Mutations in a minibinder against a DUF4440 domain-containing protein

The target is a DUF4440 domain-containing protein from Actinomycetes.

Target sequence: MRGASIVTASTADIAAIRAVLQQSQDAWNRGDGTAYGACFTDDATDVTFVGTVYHGGAEIGRAHQALFDSFLKGTRLAMEIVEIRRYGADAAVVVTRGEVVKGTPKKLGKLATYTLVREADGRWRIAAVQKTKHKALMEAVSFRFQPATRPTTGPDAAR

Starting binder sequence: MTAEEIFRLLEEAKQKGDVKRMLELLEIAKRQGMKGPELYEISMLVAEALYDAEDAIDAAGEEDSEAGRELERAINYFEYLLEQ

Computed backbone of the complex, before any changes:
């Protein structure tokens, strides 16, 4: 029956997912914590790079406003989407590379996994994000001593 | 040198942030034929110290300084030792 094919998975949904991440990047780049937090769901989880865990878009926005007014003042979030994977009509997982810099980034040395959801009003928002540093030297040690830990597409194959 | 002595000296060097000394100890460990779990642990400790040094240089904005160039040389030497 062809009726099931009309459920979702449209180009518009992919564009909306990309747009939410762009909106979060734009808010960061202008130092707007309220707009940044608004990209998240009311019950979102943000596991930050240093391991602080924030809950909800309001808390995420207030915490980031404090950072934009201090340690992150004048910084820009550089971001590149690595992959988008859909899980049914209303959820997606996105992997990004990124960096927080005051100038031109030399490399995008951080990775993040985002979970996005489509809420009842049809809007996509970030439900969870976790960030980590790509520690290429420690990765190389692991690959040297246990080659089975290499991804099947590997850094050389993926490039 | 014994593995115990190498690890003790590594801990001392790490407390001082002395990455150059840690690389020397890694080289000594390799020359003595240390293998498997011990060499893996030493290699991870050195890699961690290199990232600690990188973080300090980034925080100070000294990537283009002599300290930054010394770090780059240390990273290159570590990669060389890892391939041996």
């Amino acid at each position: 029956m062809r009726g099931a094919s009309i459920v979702t998975a449209s180009t518009a949904d992919i564009a909306a997912i990309r747009a939410v991440l762009q909106q979060s990047q734009d808010a960061w780049n202008r130092g707007d914590g309220t707009a940044y937090g608004a990209c998240f769901t009311d019950d979102a989880t943000d596991v930050t790079f240093v391991g602080t865990v924030y809950h909800g878009g309001a808390e995420i926005g207030r915490a980031h406003q404090a950072l934009f007014d201090s340690f992150l003042k004048g910084t820009r979030l550089a971001m590149e989407i690595v992959e988008i994977r859909r899980y049914g009509a209303d959820a997606a997982v996105v992997v990004t590379r990124g960096e927080v810099v005051k100038g031109t980034p030399k490399k995008l040395g951080k990775l993040a996994t985002y979970t996005l959801v489509r809420e009842a009003d049809g809007r996509w928002r970030i439900a969870a994000v976790q960030k980590t540093k790509h520690k290429a030297l420690m990765e190389a040690v692991s690959f040297r001593f246990q080659p089975a830990t290499r991804p099947t597409t590997g850094p050389d194959a993926a490039r | 040198m014994t593995a115990e002595e190498i690890f003790r000296l590594l801990e001392e060097a790490k407390q001082k942030g002395d990455v150059k000394r840690m690389l020397e100890l890694l080289e000594i460990a390799k020359r003595q034929g240390m293998k498997g779990p011990e060499l893996y642990e030493i290699s991870m400790l050195v890699a961690e110290a290199l990232y600690d040094a990188e973080d300090a240089i980034d925080a100070a904005g000294e990537e283009d300084s002599e300290a930054g160039r010394e770090l780059e040389r240390a990273i290159n030497y570590f990669e060389y030792l890892l391939e041996q």

All structures and binding effects described here are computed, and none is measured.

1. The first design carries E63->D and E79->A, and it ranks level with the starting binder. Binder position 63 lies in a loop and makes no lasting contact with the target as either acid. E79, on helix 4, rests against target L137, and the shorter alanine gives up that contact, which suggests that it contributes little. The starting binder remains the reference, meaning the best design so far and the one that receives the next mutations.

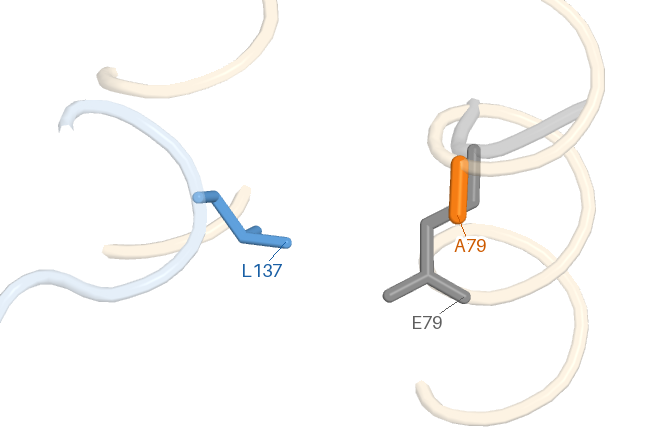
Binder mutation E79->A beside target L137, with the old side chain in gray, the new one in orange and the target in blue. Throughout, dashed lines are the polar contacts of just the one model drawn; the description keeps to bonds found in a majority of the models.

2. Y51->D with I75->R gives a predicted gain. On binder helix 3, Y51 lies against target K133, K135, L137 and M138 and hydrogen-bonds to the backbone of A136 and L137. Aspartate covers less surface but extends the backbone bonding to target M138. These residues begin a target helix, where exposed amide groups generally welcome a negative charge, so D51 plausibly caps that helix. On binder helix 4, R75 touches target L137 as isoleucine does. Nearby, binder E48 meets target M138, and binder D52 and D55 form salt bridges with target K135, while binder E54 loses its bridge to target K133. The credit cannot be divided between the mutations, and both enter the reference.

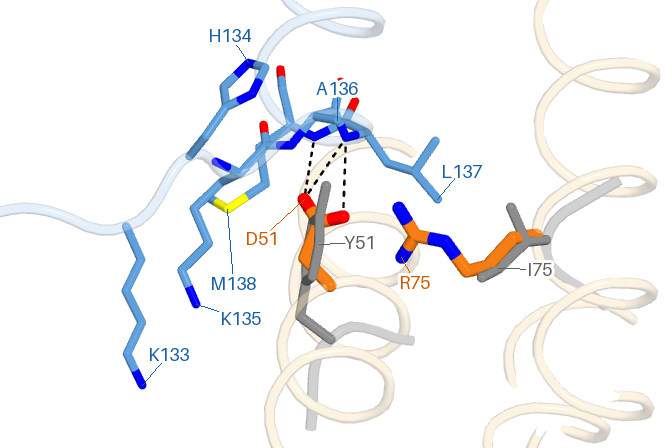
Binder mutations Y51->D and I75->R with target residues K133 through M138.

3. The pair M44->F and L50->I is computed to be unfavorable. Both helix 3 positions keep their partners, with F44 against target M138 and V141 and I50 against target L137. The differences appear elsewhere. Binder D51 loses its hydrogen bond to target A136, and binder E54 and D64 lose salt bridges to target K107 and K106, respectively, although binder D58 gains one to target K133. A rigid ring or a differently branched side chain may shift how the helix sits. Neither mutation is kept.

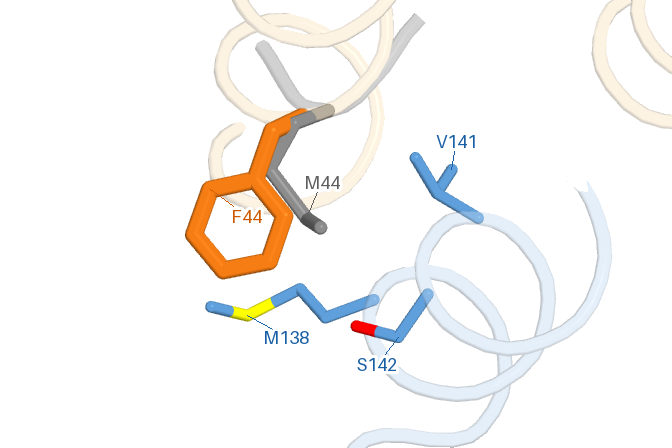
Binder mutation M44->F with target M138, V141 and S142.

4. With D51->Y and F78->V, the design ranks lower than the reference. The restored tyrosine touches target M138 but does not bond to its backbone, and the salt bridge from binder D52 to target K135 disappears. On helix 4, F78 spans target L137 and V141, whereas the smaller valine reaches only L137. Binder L50 also loses contact with target L137. The result agrees with a capping role for aspartate, though thinner hydrophobic packing could explain it too. The reference keeps D51 and F78.

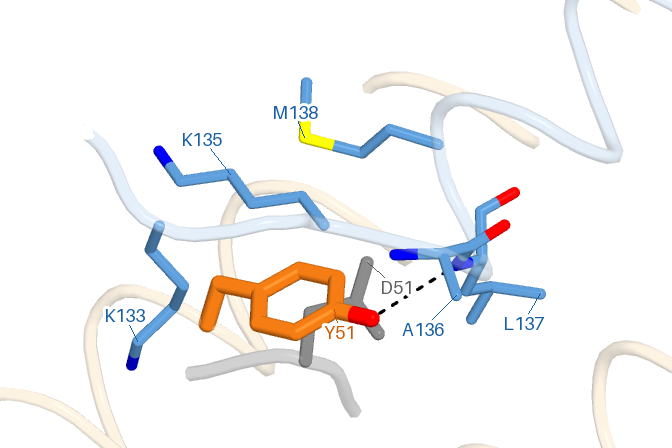
Binder mutation D51->Y with target K133, K135, A136, L137 and M138.

5. A predicted loss follows from Y40->F and M44->E. On helix 3, F40 preserves the tyrosine's contacts with target V141 and F145. E44 still touches target M138 but no longer reaches V141, and binder D51 again loses its bond to target A136. Placing a charge against this nonpolar patch is the likelier cause, since a carboxylate is costly to remove from water, but the mutations are not tested separately. The reference stands.

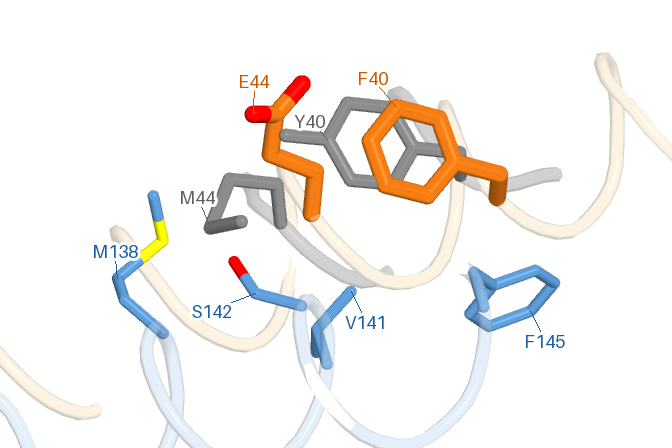
Binder mutations Y40->F and M44->E with target M138, V141, S142 and F145.

6. Combining F78->Y with L82->A is computed to be strongly unfavorable. In the reference, F78 covers target L137 and V141, while L82, near the end of helix 4, sits against target A140, V141 and R144. The mutant cannot be placed reliably on the target, so its contacts are unknown. Alanine removes most of the leucine side chain and tyrosine adds a polar hydroxyl, and either change could disrupt this largely hydrophobic patch. Both are dropped.

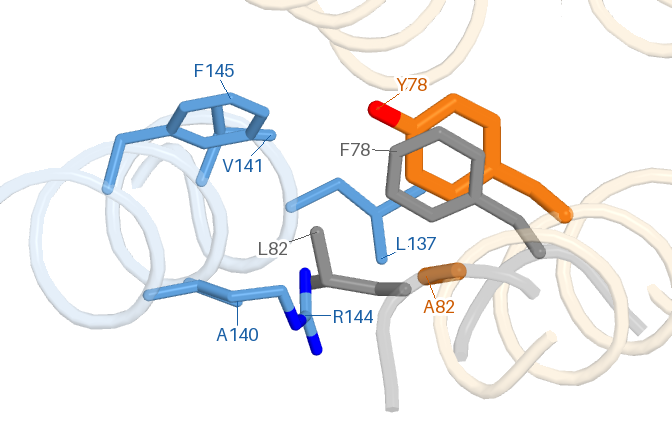
Binder mutations L82->A and F78->Y with target L137, A140, V141, R144 and F145.

7. The design with R75->D and L82->K ranks far lower. Here too the modelled complex is too uncertain for new contacts to be read. Aspartate lacks the long stem that probably lets R75 lean on target L137, and lysine brings a positive charge to a site bordered by target A140, V141 and the positive R144. Designs 6 and 7 both replace L82, which hints that this leucine matters, although each has another mutation that could be responsible. The reference is unchanged.

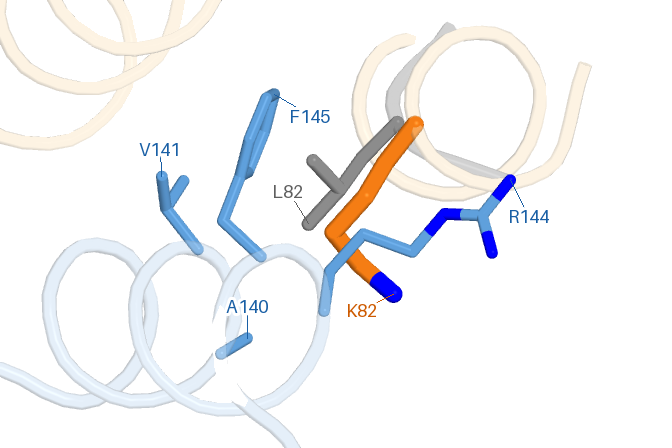
Binder mutation L82->K with target A140, V141, R144 and F145.

8. E48->D together with E79->L is computed to be about neutral. On helix 3, D48 keeps the contact with target M138 and adds a salt bridge to target K135, while binder D55 loses its own bridge to that lysine. One acid may simply be standing in for another. L79 touches target L137 just as glutamate does, with no evident reward for being more hydrophobic. Neither mutation is carried forward.

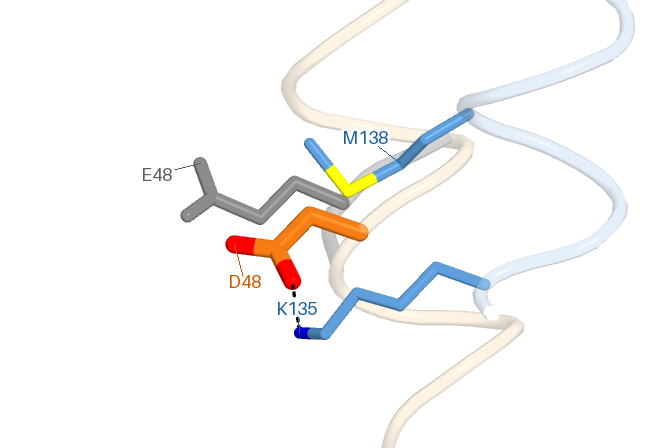
Binder mutation E48->D with target K135 and M138.

9. The charge reversals D58->R and E79->K are computed to be favorable. On helix 3, D58 only grazes target K107, whereas the longer arginine lies against E99 on a target strand and forms a salt bridge with it. Binder D55 also switches from target K135 to K110. Some like charges end up close together, with R58 near target K107 and K110 and D55 near target E99, but the new pairings may outweigh them. K79 keeps the contact with target L137. The contacts point toward position 58 without isolating its effect, and both mutations join the reference.

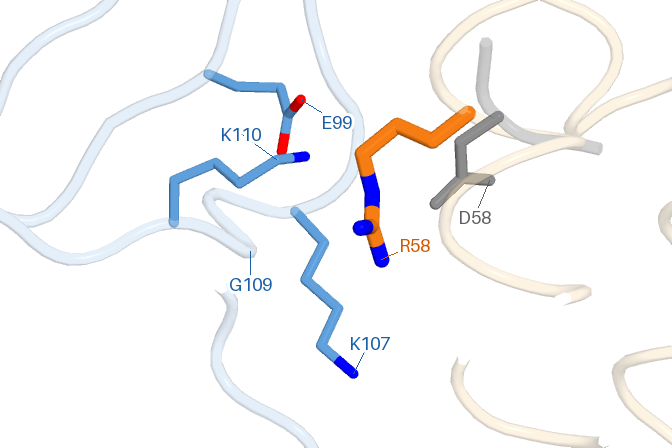
Binder mutation D58->R with target E99, K107, G109 and K110.

10. D51->G and Q84->L bring a large predicted loss. Glycine has no side chain to bond with the backbone of target A136, L137 and M138, and position 51 ceases to make any stable contact. The salt bridges from binder E54 to target K107 and from binder D55 to target K110 go as well. At the binder's tail, L84 settles against target A140 and R144, where glutamine only brushes R144. That added packing apparently cannot make up for losing the helix cap, and the design is set aside.

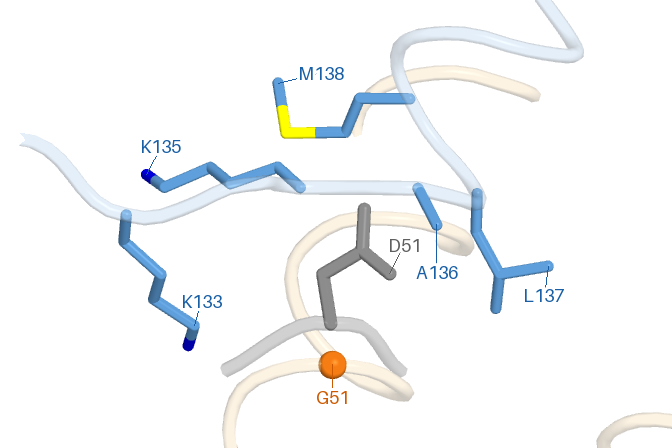
Binder mutation D51->G with target K133, K135, A136, L137 and M138.

11. The ranking hardly moves with G36->A and Y40->M. In the binder loop before helix 3, alanine turns a glancing contact with target F145 into a steady one. M40 also touches F145 but gives up the tyrosine's contact with target V141. These changes may offset each other, or both may be minor. The reference retains G36 and Y40.

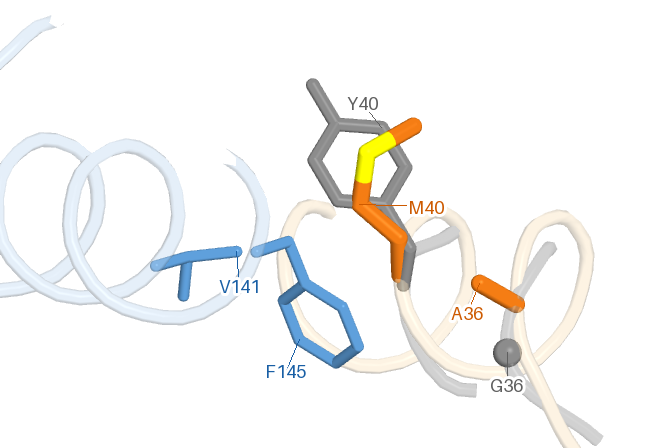
Binder mutations Y40->M and G36->A with target V141 and F145.

12. Pairing M44->F with R75->K makes the design rank far lower. F44 touches target M138 and V141 as methionine does, and K75, like arginine, rests on target L137 near the positive K107. Binder D55 moves from target K110 back to K135, and binder D51 loses its bond to target A136. That bond disappears in every design that replaces M44, suggesting that the flexible methionine helps seat helix 3. Still, the contacts do not explain the size of the drop, and K75 may contribute. Neither mutation is kept.

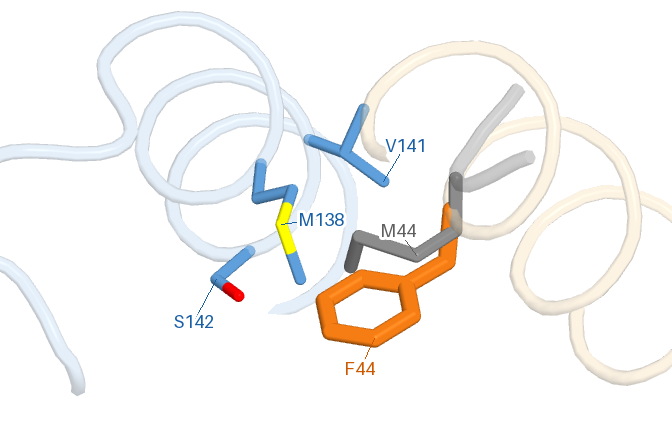
Binder mutation M44->F beside target M138, V141 and S142.

13. With S43->F and A59->N, both on helix 3, the design ranks higher. The small, polar S43 touches only target V141, while phenylalanine reaches both V141 and F145, plausibly burying more of that hydrophobic surface. Farther along, A59 has no lasting target contact, but asparagine hydrogen-bonds to target K110. Binder E63 also gains a hydrogen bond to the backbone of target K106. Either the added packing or the polar contacts could account for the predicted gain, and this design becomes the reference.

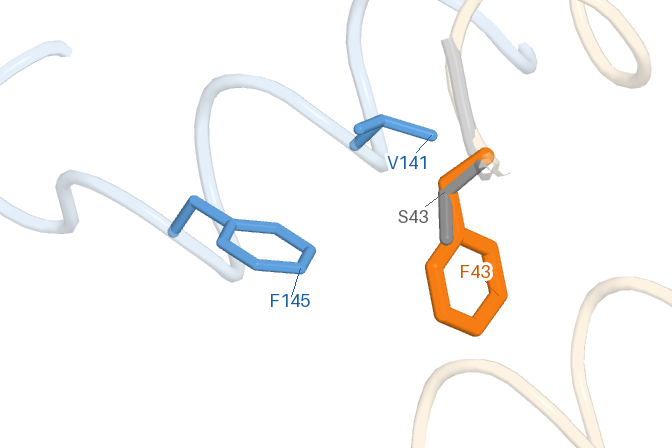
Binder mutation S43->F with target V141 and F145.

14. E27->Q and E83->S produce no appreciable predicted change. Position 27, on binder helix 2, does not engage the target as either residue. Position 83, on helix 4, only skims target R144 before and after. Removing these charges probably matters little because neither forms a salt bridge across the interface. The reference stays as it is.

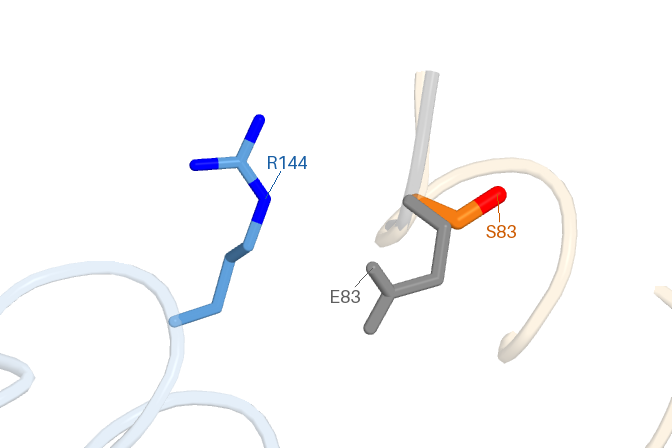
Binder mutation E83->S with target R144.

15. The design carrying E62->L and L71->V ranks about even with the reference. Neither binder loop position 62 nor helix 4 position 71 holds a contact with the target, before or after mutation. The hydrogen bond from binder E63 to the backbone of target K106 is lost without evident cost, which suggests that it is dispensable. These mutations are not adopted.

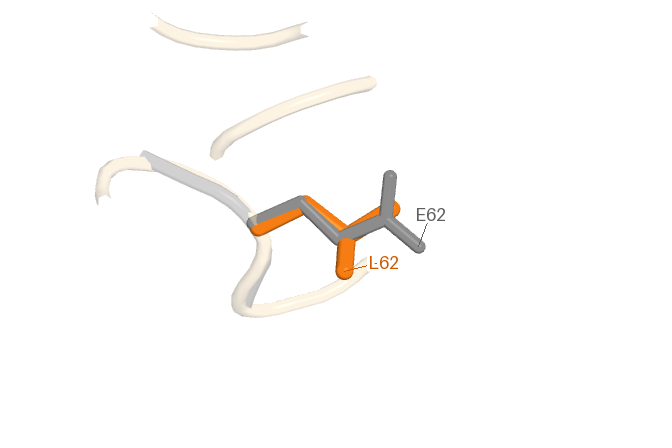
Binder mutation E62->L, with no target residue near enough to be shown.

The best design overall is design 13, which ranks far higher than the starting binder and has a confidently predicted interface. It carries S43->F, Y51->D, D58->R, A59->N, I75->R and E79->K.

Final binder sequence: MTAEEIFRLLEEAKQKGDVKRMLELLEIAKRQGMKGPELYEIFMLVAEALDDAEDAIRNAGEEDSEAGRELERARNYFKYLLEQ

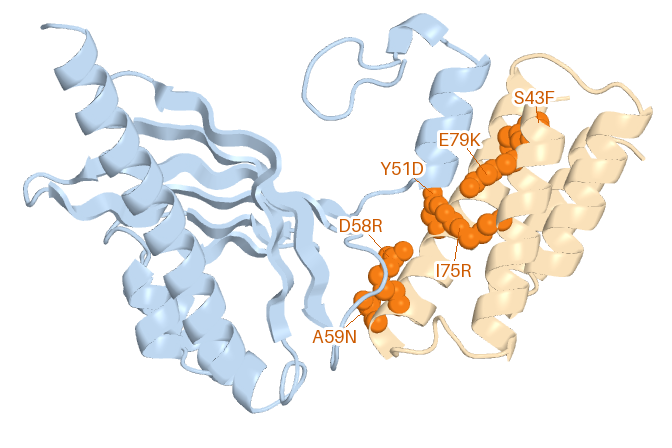
The whole final complex, with the target in pale blue, the binder in pale orange and the side chains that differ from the start as orange spheres.

Against this target, the predictions favor a binder that covers the hydrophobic helix face formed by target L137, M138, V141 and F145. Binder helix 3 supplies L39, Y40, F43, M44, A47 and L50, and helix 4 supplies F78 and L82. The preferred combination has aromatic rings at 43 and 78, a flexible nonpolar chain at 44 and leucine at 82. Where the target helix begins, the predictions favor aspartate at binder position 51, bonding to the backbone of target A136, L137 and M138.

Around this core, the favored side chains are polar or charged. Binder D52, E54, D55 and D64 pair with target lysines, and binder N59 hydrogen-bonds to target K110. Binder R58 reaches target E99, although in the final model they touch without a steady salt bridge. Arginine is the favored residue at binder position 75, beside target L137, while binder position 79 appears to tolerate varied side chains.

The predictions argue against glycine or tyrosine at binder position 51, a ring or an acid at 44, valine or tyrosine at 78, a small or charged residue at 82, and aspartate or lysine at 75. Because every mutation is tested alongside another, each of these preferences is an inference, and the most consistent support is for keeping D51, M44 and L82.